User: The target is a DUF5615 family PIN-like protein from a Dehalococcoidia bacterium: MDSEAWDFAREHGYAIVSKDADFRDMAPRLGPPPKVIHLDVGNISTAGVAELLRANGQELPAFGGDGNALLVLSA

The starting binder is a nanobody: DVQLVESGGGSVQAGGSLRLSCAASGRTFSIYIMAWFRQAPGKEREFVVAINWNDGSTSYADSVKGRFTISVDNAKDTVYLQMNSLKPEDTAVYYCAALLIGPGGNFYLLYWGLGTQVTVSS

Here is the predicted structure of the unmutated complex.
């Protein structure tokens, strides 16, 4: 993880989606933008990420419009 | 910058069909997942379907299974949503979303389209 990814996401309007604690820890410290979605899921298959989107299909869009810097999704 | 451009929305009578498209352009990262969400008037945005770009695996919301089919055209960086047997309850703005693989492959970048309106009349 590096500051280039953070700066790129900020400048281009992406949210960061990651299992990596570094982005989770940066979010409250640096503030949005970008917003960070942390995946607290342990080992997850490629199909599991799509299912996580399905299972959290209301929380994820709601986060996009609120003032919070960090959303944690669990399986 | 990625740009997601939805098209194909419109008005249709119940029982009818529509095909939505979402074209991704300007991207510098590989697409991992493309998804559709929708938001009906007065309701929260909800998941409709996602497709893994590389292996074609899908996950559908129960409310659309058997009626909606997602597919991809890799050559055009475009995802399609074929919506059959439409019901008034399917009336919503439909939003495309993309998860892109970030540099190094250990995180994703999420981006949303602007949406296209689908209206289903009785």

Where do they meet?

Advisor: The structures and binding outcomes here are all computer predictions, not measurements. Numbering runs sequentially along each chain, without an antibody scheme.

The nanobody's CDR3 loop lies along a target strand, with backbone hydrogen bonds from Tyr108 to target Val17 and from Leu110 to target Ala15. CDR1, CDR2 and framework residues cover the target's helical stretch from Thr46 to Pro61. This is our initial working design.

User: With serine in place of Phe29 and methionine in place of Ile33, is the binder predicted to bind more tightly?

Advisor: No, predicted binding is far weaker. Met33 still touches target Val49 and Ala50, but little Ser29 loses the contact with target Phe8, and the binder's N-terminus loosens. Losing the aromatic pairing may be responsible, though neither mutation is tested alone.

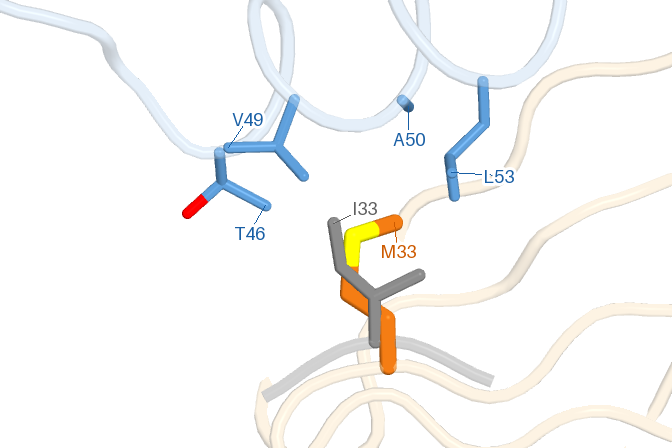
Methionine in place of Ile33 near target Val49 and Ala50, with the old side chain gray, the new one orange and target residues blue. These views use one predicted model apiece and draw its polar contacts as dashes; some don't hold up in repeat predictions, and the text doesn't count them.

User: Do valine in place of Phe107 and glutamine in place of Tyr108 make a stronger or weaker binder?

Advisor: Much weaker, by prediction, with no reliable placement on the target. Phe107 normally rests against target Ala5 and Phe23, and Tyr108 against target Val17. Removing both rings probably leaves too little nonpolar surface to hold CDR3 there.

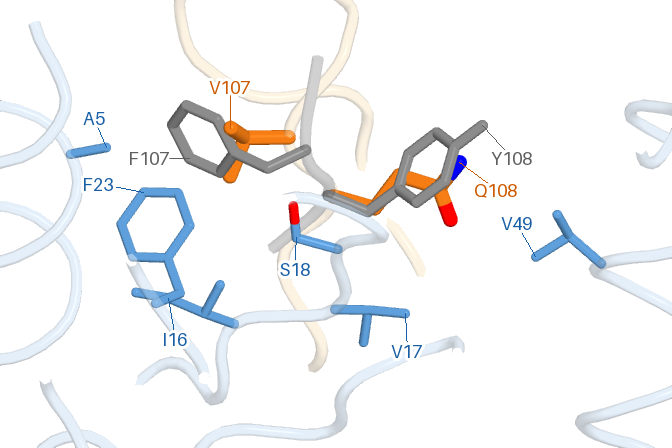
Valine in place of Phe107 and glutamine in place of Tyr108, near target Ala5, Val17 and Phe23.

User: True or false: arginine in place of Leu109 would boost predicted affinity.

Advisor: False; it drops sharply, and the model cannot settle on a complex. Leu109 nestles against target Phe8 and Tyr14, a greasy spot that likely accommodates a long, charged side chain poorly.

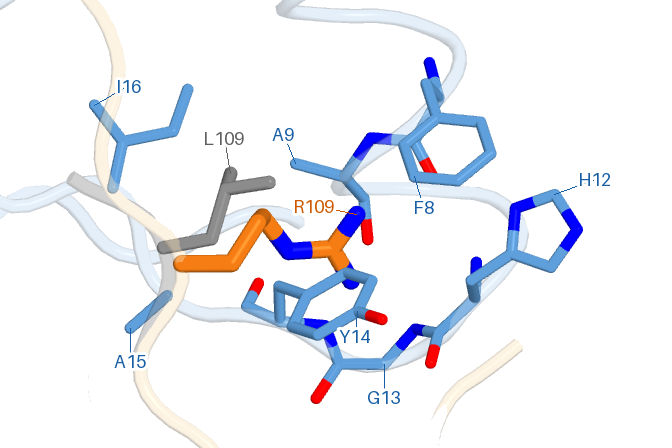
Arginine in place of Leu109, overlaid on the earlier design's pose near target Phe8 and Tyr14.

User: Does tryptophan in place of Phe107 tighten modelled binding?

Advisor: No, modelled binding is weaker. The larger ring keeps target Ala5 and trades Phe23 for Phe8, Ala9 and Ile16. Meanwhile, binder Leu109 loses target Phe8 and binder Leu100 loses target Tyr14, so the extra bulk may displace its neighbors.

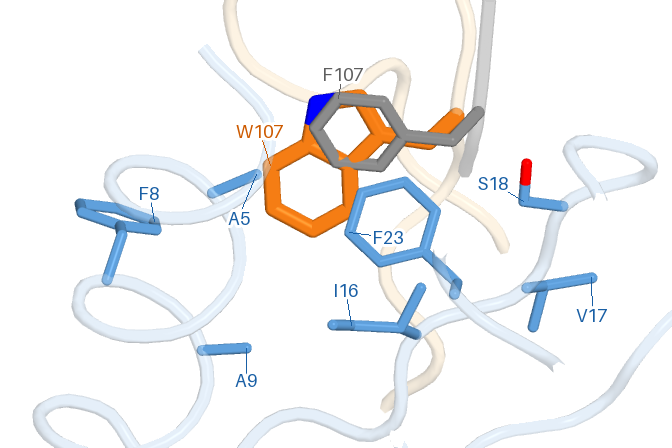
Tryptophan in place of Phe107, near target Ala5, Phe8, Ile16 and Phe23.

User: Stronger or weaker with methionine in place of Phe107 and glycine in place of Tyr108?

Advisor: Far weaker in the prediction, with no dependable binding arrangement. Methionine is still nonpolar, but glycine offers no side chain to target Val17, and its flexibility may destabilize the strand pairing.

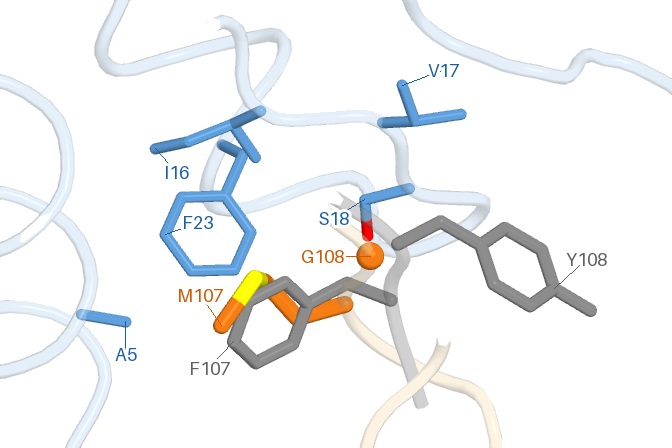
Methionine in place of Phe107 and glycine in place of Tyr108, near target Ala5, Val17 and Phe23.

User: True or false: methionine in place of Leu99 and tryptophan in place of Leu110 would raise predicted affinity.

Advisor: True, it rises, and both mutations enter the working design. Met99 keeps target Val17 and also reaches Val49 and Leu53. Trp110 retains the backbone bond to target Ala15 while adding contacts with Ile37, Leu53 and Leu60. Together they seem to fill a hydrophobic groove between strand and helix more completely than the leucines.

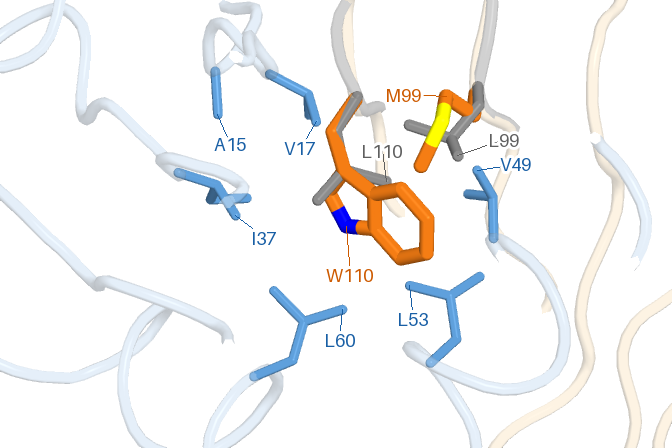
Methionine in place of Leu99 and tryptophan in place of Leu110, near target Val17, Ile37, Leu53 and Leu60.

User: Is tighter binding expected with phenylalanine in place of Tyr108?

Advisor: No, predicted binding is essentially unchanged, so Tyr108 stays. Both the backbone bond and the packing with target Val17 persist, suggesting the hydroxyl contributes little.

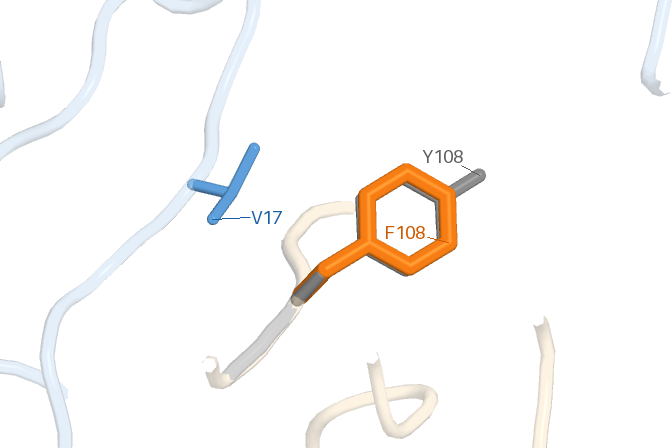
Phenylalanine in place of Tyr108, beside target Val17.

User: Is the design with threonine in place of Ser57 stronger or weaker?

Advisor: Neither; it is predicted to be about on par and is not kept. Both residues touch target Ala47, and the added methyl finds no new partner.

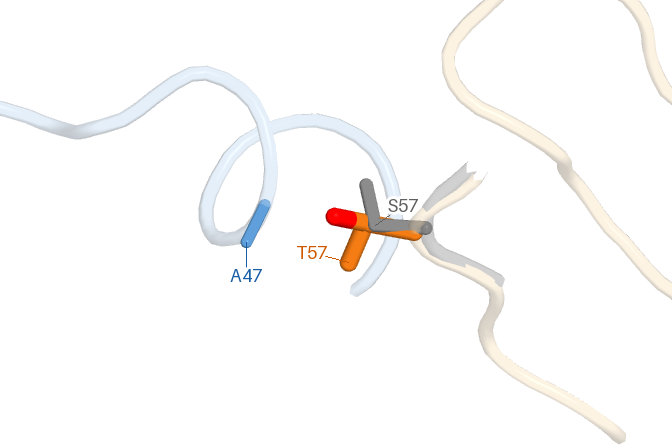
Threonine in place of Ser57, beside target Ala47.

User: True or false: glutamine in place of Tyr32 and leucine in place of Met99 would improve computed affinity.

Advisor: False; computed affinity goes down. Tyr32 covers target Thr46 and Val49, whereas glutamine only grazes Thr46. Restoring Leu99 keeps target Val17 but gives up Val49 and Leu53. Either loss of packing could matter.

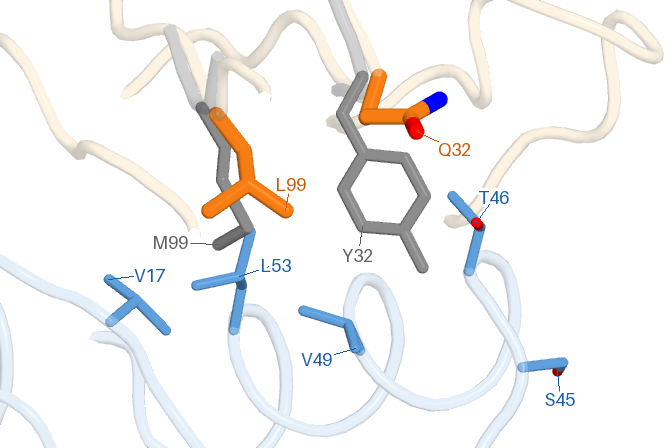
Glutamine in place of Tyr32 and leucine in place of Met99, near target Thr46, Val49 and Leu53.

User: Do asparagine in place of Tyr32 and tryptophan in place of Tyr108 give tighter predicted binding?

Advisor: No, it is about the same, and the working design stands. Asn32 loses target Val49 and scarcely reaches Thr46, while Trp108 keeps its hold on target Val17 and adds Leu39. The effects may cancel, or both may be small.

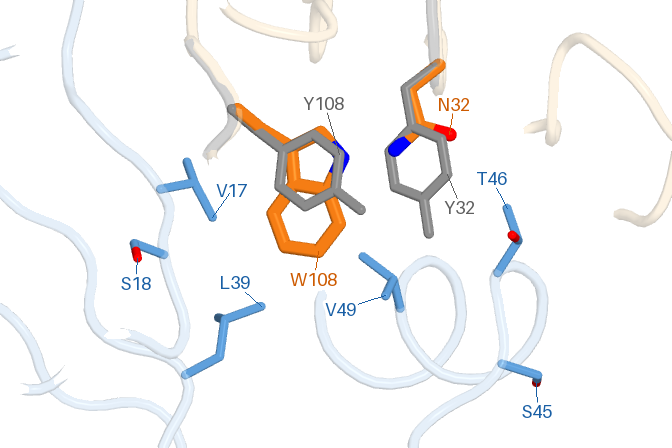
Asparagine in place of Tyr32 and tryptophan in place of Tyr108, near target Val17, Leu39 and Thr46.

User: Stronger or weaker with aspartate in place of Met99 and arginine in place of Trp110?

Advisor: Much weaker, the model predicts, and it finds no trustworthy pose. Both positions face the groove lined by target Val17, Ile37 and Leu53. Burying charges there would mean stripping away their water with little compensation.

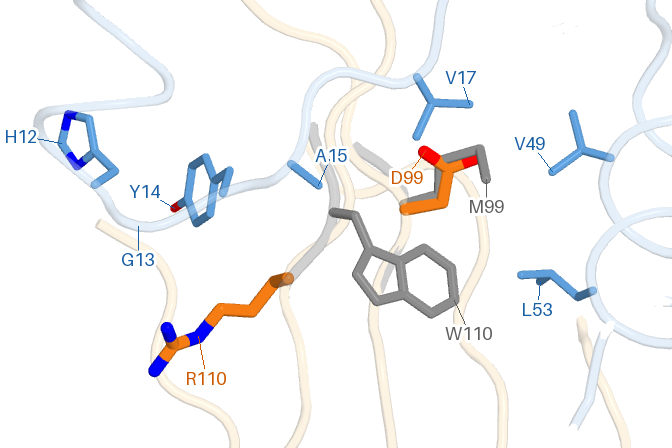
Aspartate in place of Met99 and arginine in place of Trp110, near target Ala15, Val17 and Leu53.

User: True or false: serine in place of Phe107 would boost modelled affinity.

Advisor: False; modelled affinity falls. Serine touches target Phe23 but loses Ala5, and binder Trp110 shifts from target Ile37 toward Ala15. Since tryptophan also fares worse at 107, phenylalanine seems well sized for this spot.

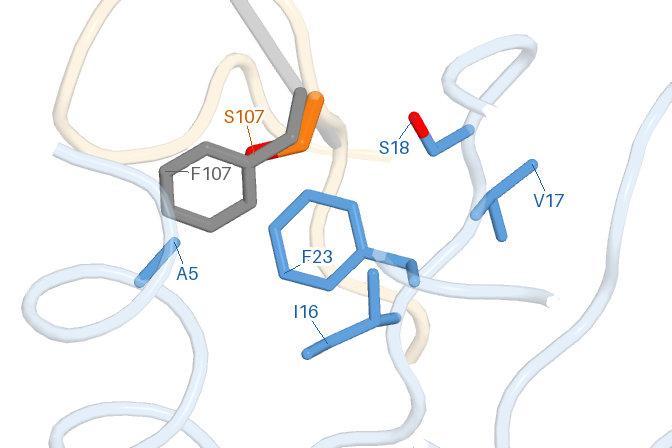
Serine in place of Phe107, near target Ala5 and Phe23.

User: With isoleucine in place of Ser59 and methionine in place of Tyr111, is binding predicted to be tighter?

Advisor: Yes, predicted binding is tighter, and both mutations are carried forward. Position 59 gives up a hydrogen bond to target Glu51 but now packs against Ala50, Glu51 and Arg54; even charged residues have nonpolar stems to lean on. Met111 keeps tyrosine's contact with target Tyr14. The broader packing at 59 is a plausible cause, but it is not isolated.

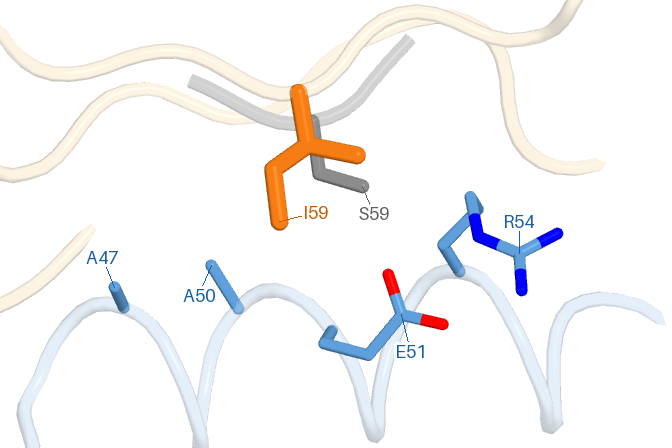
Isoleucine in place of Ser59, near target Ala50, Glu51 and Arg54.

User: Do tryptophan in place of Leu109 and alanine in place of Trp110 make it stronger or weaker?

Advisor: Weaker, by prediction. CDR3 slips by one residue: Trp109 takes over the groove and the backbone bond to target Ala15, Ala110 meets target Tyr14, and Phe107 replaces Tyr108 in bonding to target Val17. The groove seems to attract the tryptophan, at the cost of Leu109's contact with target Phe8 and Phe107's with target Ala5.

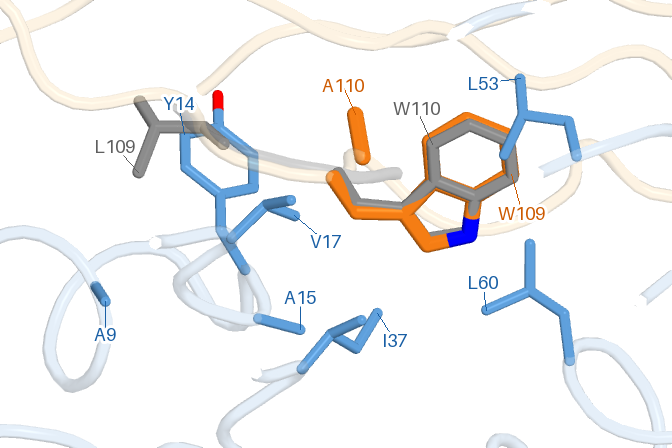
Tryptophan in place of Leu109 and alanine in place of Trp110, near target Tyr14, Ala15, Ile37 and Leu53.

User: True or false: valine in place of Ile33 and serine in place of Leu100 would increase predicted affinity.

Advisor: False; it falls steeply. Val33 keeps target Val49 and Ala50 but loses Thr46, and Ser100 loses a faint contact with target Tyr14. Those losses look too small to explain the drop. However, the backbone bond to target Val17 moves from Tyr108 to Phe107, hinting that these residues help position CDR3.

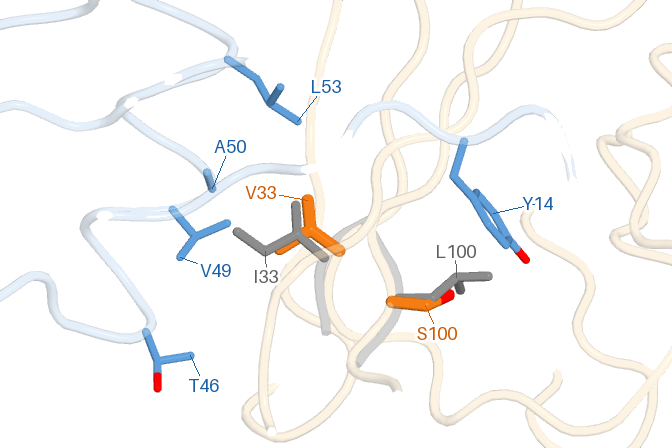
Valine in place of Ile33 and serine in place of Leu100, near target Tyr14, Thr46 and Val49.

User: Does the model predict tighter binding with tyrosine in place of Phe29 and phenylalanine in place of Ile59?

Advisor: No, it predicts weaker binding. Tyr29 still meets target Phe8. Phe59 keeps target Ala50 and gains Ala47, but leaves Glu51 and Arg54. A flat ring may suit this helix surface less well, though Tyr29 could also contribute.

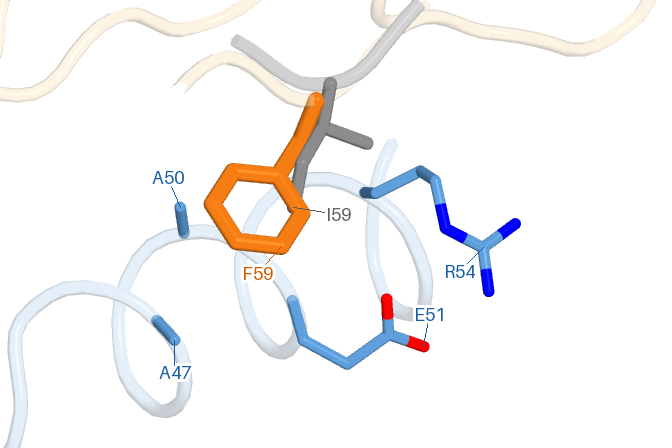
Phenylalanine in place of Ile59, near target Ala47, Ala50, Glu51 and Arg54.

User: Is the binder stronger or weaker with alanine in place of Asn52?

Advisor: Stronger in the prediction, so Ala52 joins the working design. It loses a hydrogen bond to target Thr46 but still touches that residue, and binder Asn54 now does too. A smaller side chain may let CDR2 settle closer, and a hydrogen bond does not always repay the cost of shedding water.

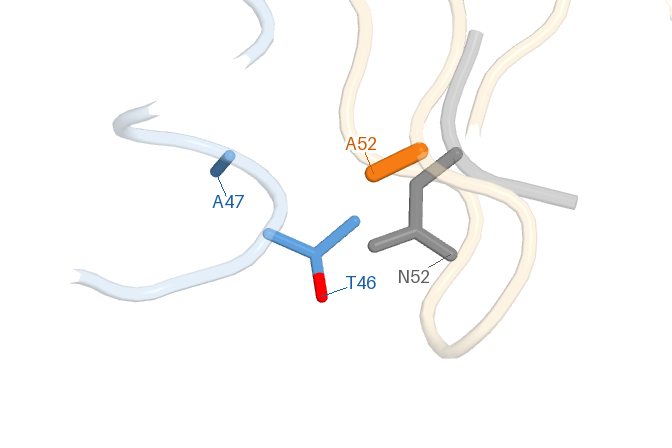
Alanine in place of Asn52, near target Thr46 and Ala47.

User: True or false: histidine in place of Asn106 and tryptophan in place of Tyr108 would lift computed affinity.

Advisor: False; computed affinity stays level, and neither is adopted. Like asparagine, His106 only brushes target Ser18, now along with Asp2. Trp108 again adds target Leu39 without an evident benefit.

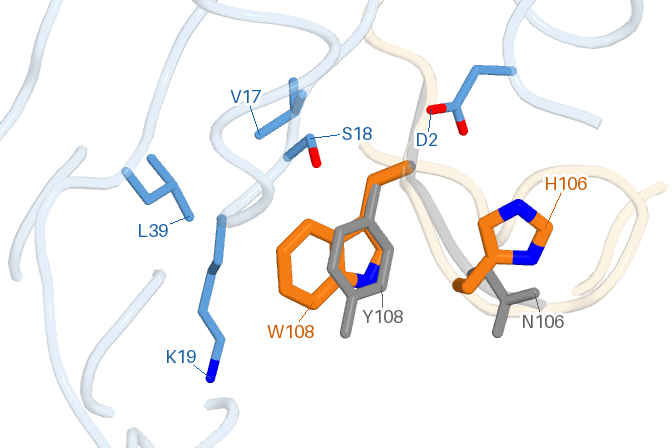
Histidine in place of Asn106 and tryptophan in place of Tyr108, near target Asp2, Val17, Ser18 and Leu39.

User: Is predicted binding tighter with phenylalanine in place of Tyr32 and isoleucine in place of Tyr108?

Advisor: No, it is weaker. Phe32 still covers target Thr46 and Val49 but cannot make tyrosine's hydrogen bond to Thr46. Ile108 keeps the backbone bond and packing with target Val17. The missing hydroxyl at 32 or the missing ring at 108 could be responsible.

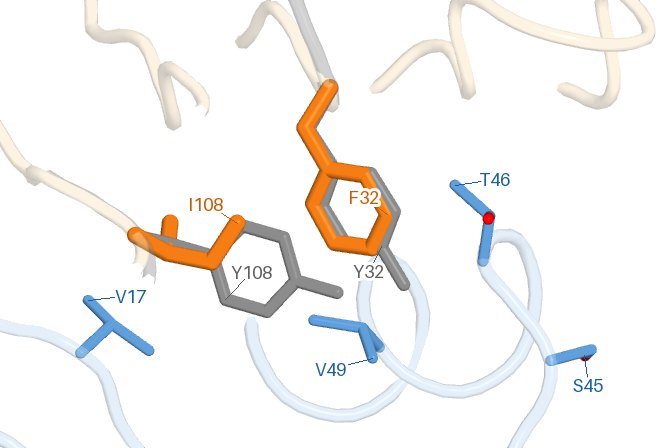
Phenylalanine in place of Tyr32 and isoleucine in place of Tyr108, near target Val17, Thr46 and Val49.

User: Which design comes out best overall?

Advisor: The one carrying Ala52, Ile59, Met99, Trp110 and Met111, which has a confidently modelled interface and is predicted to bind far better than the start: DVQLVESGGGSVQAGGSLRLSCAASGRTFSIYIMAWFRQAPGKEREFVVAIAWNDGSTIYADSVKGRFTISVDNAKDTVYLQMNSLKPEDTAVYYCAAMLIGPGGNFYLWMWGLGTQVTVSS

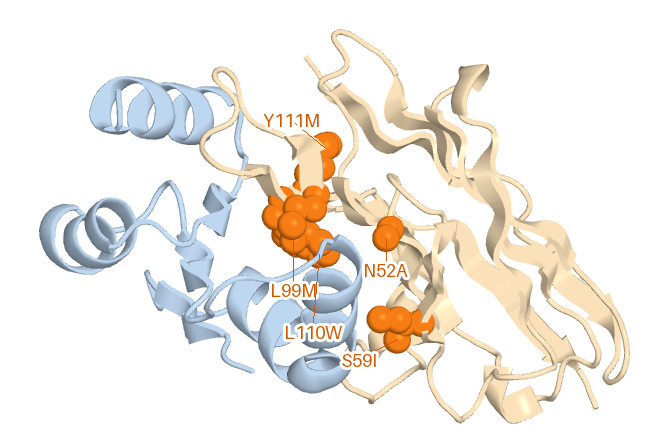
The final complex, with the target pale blue, the binder pale orange and side chains that differ from the start as orange spheres.

User: What does this target want from a binder?

Advisor: The predictions favor a CDR3 paired with the target's backbone at Ala15 and Val17, with well-fitted nonpolar side chains around it. On the binder, that means methionine at 99 and tryptophan at 110 for the groove, leucine at 109 against target Phe8 and Tyr14, and phenylalanine at 107. Position 108 appears to accept tyrosine, phenylalanine or tryptophan.

Along the target helix, they favor a small residue at binder position 52 and isoleucine at 59, the latter tested alongside Met111. Binder Phe29, Tyr32, Ile33 and Leu100 are sensible to keep, although they are only ever changed in pairs.

The predictions disfavor charges at 109 or in the groove, removing both rings at 107 and 108, and mutations that slide CDR3 along the target strand.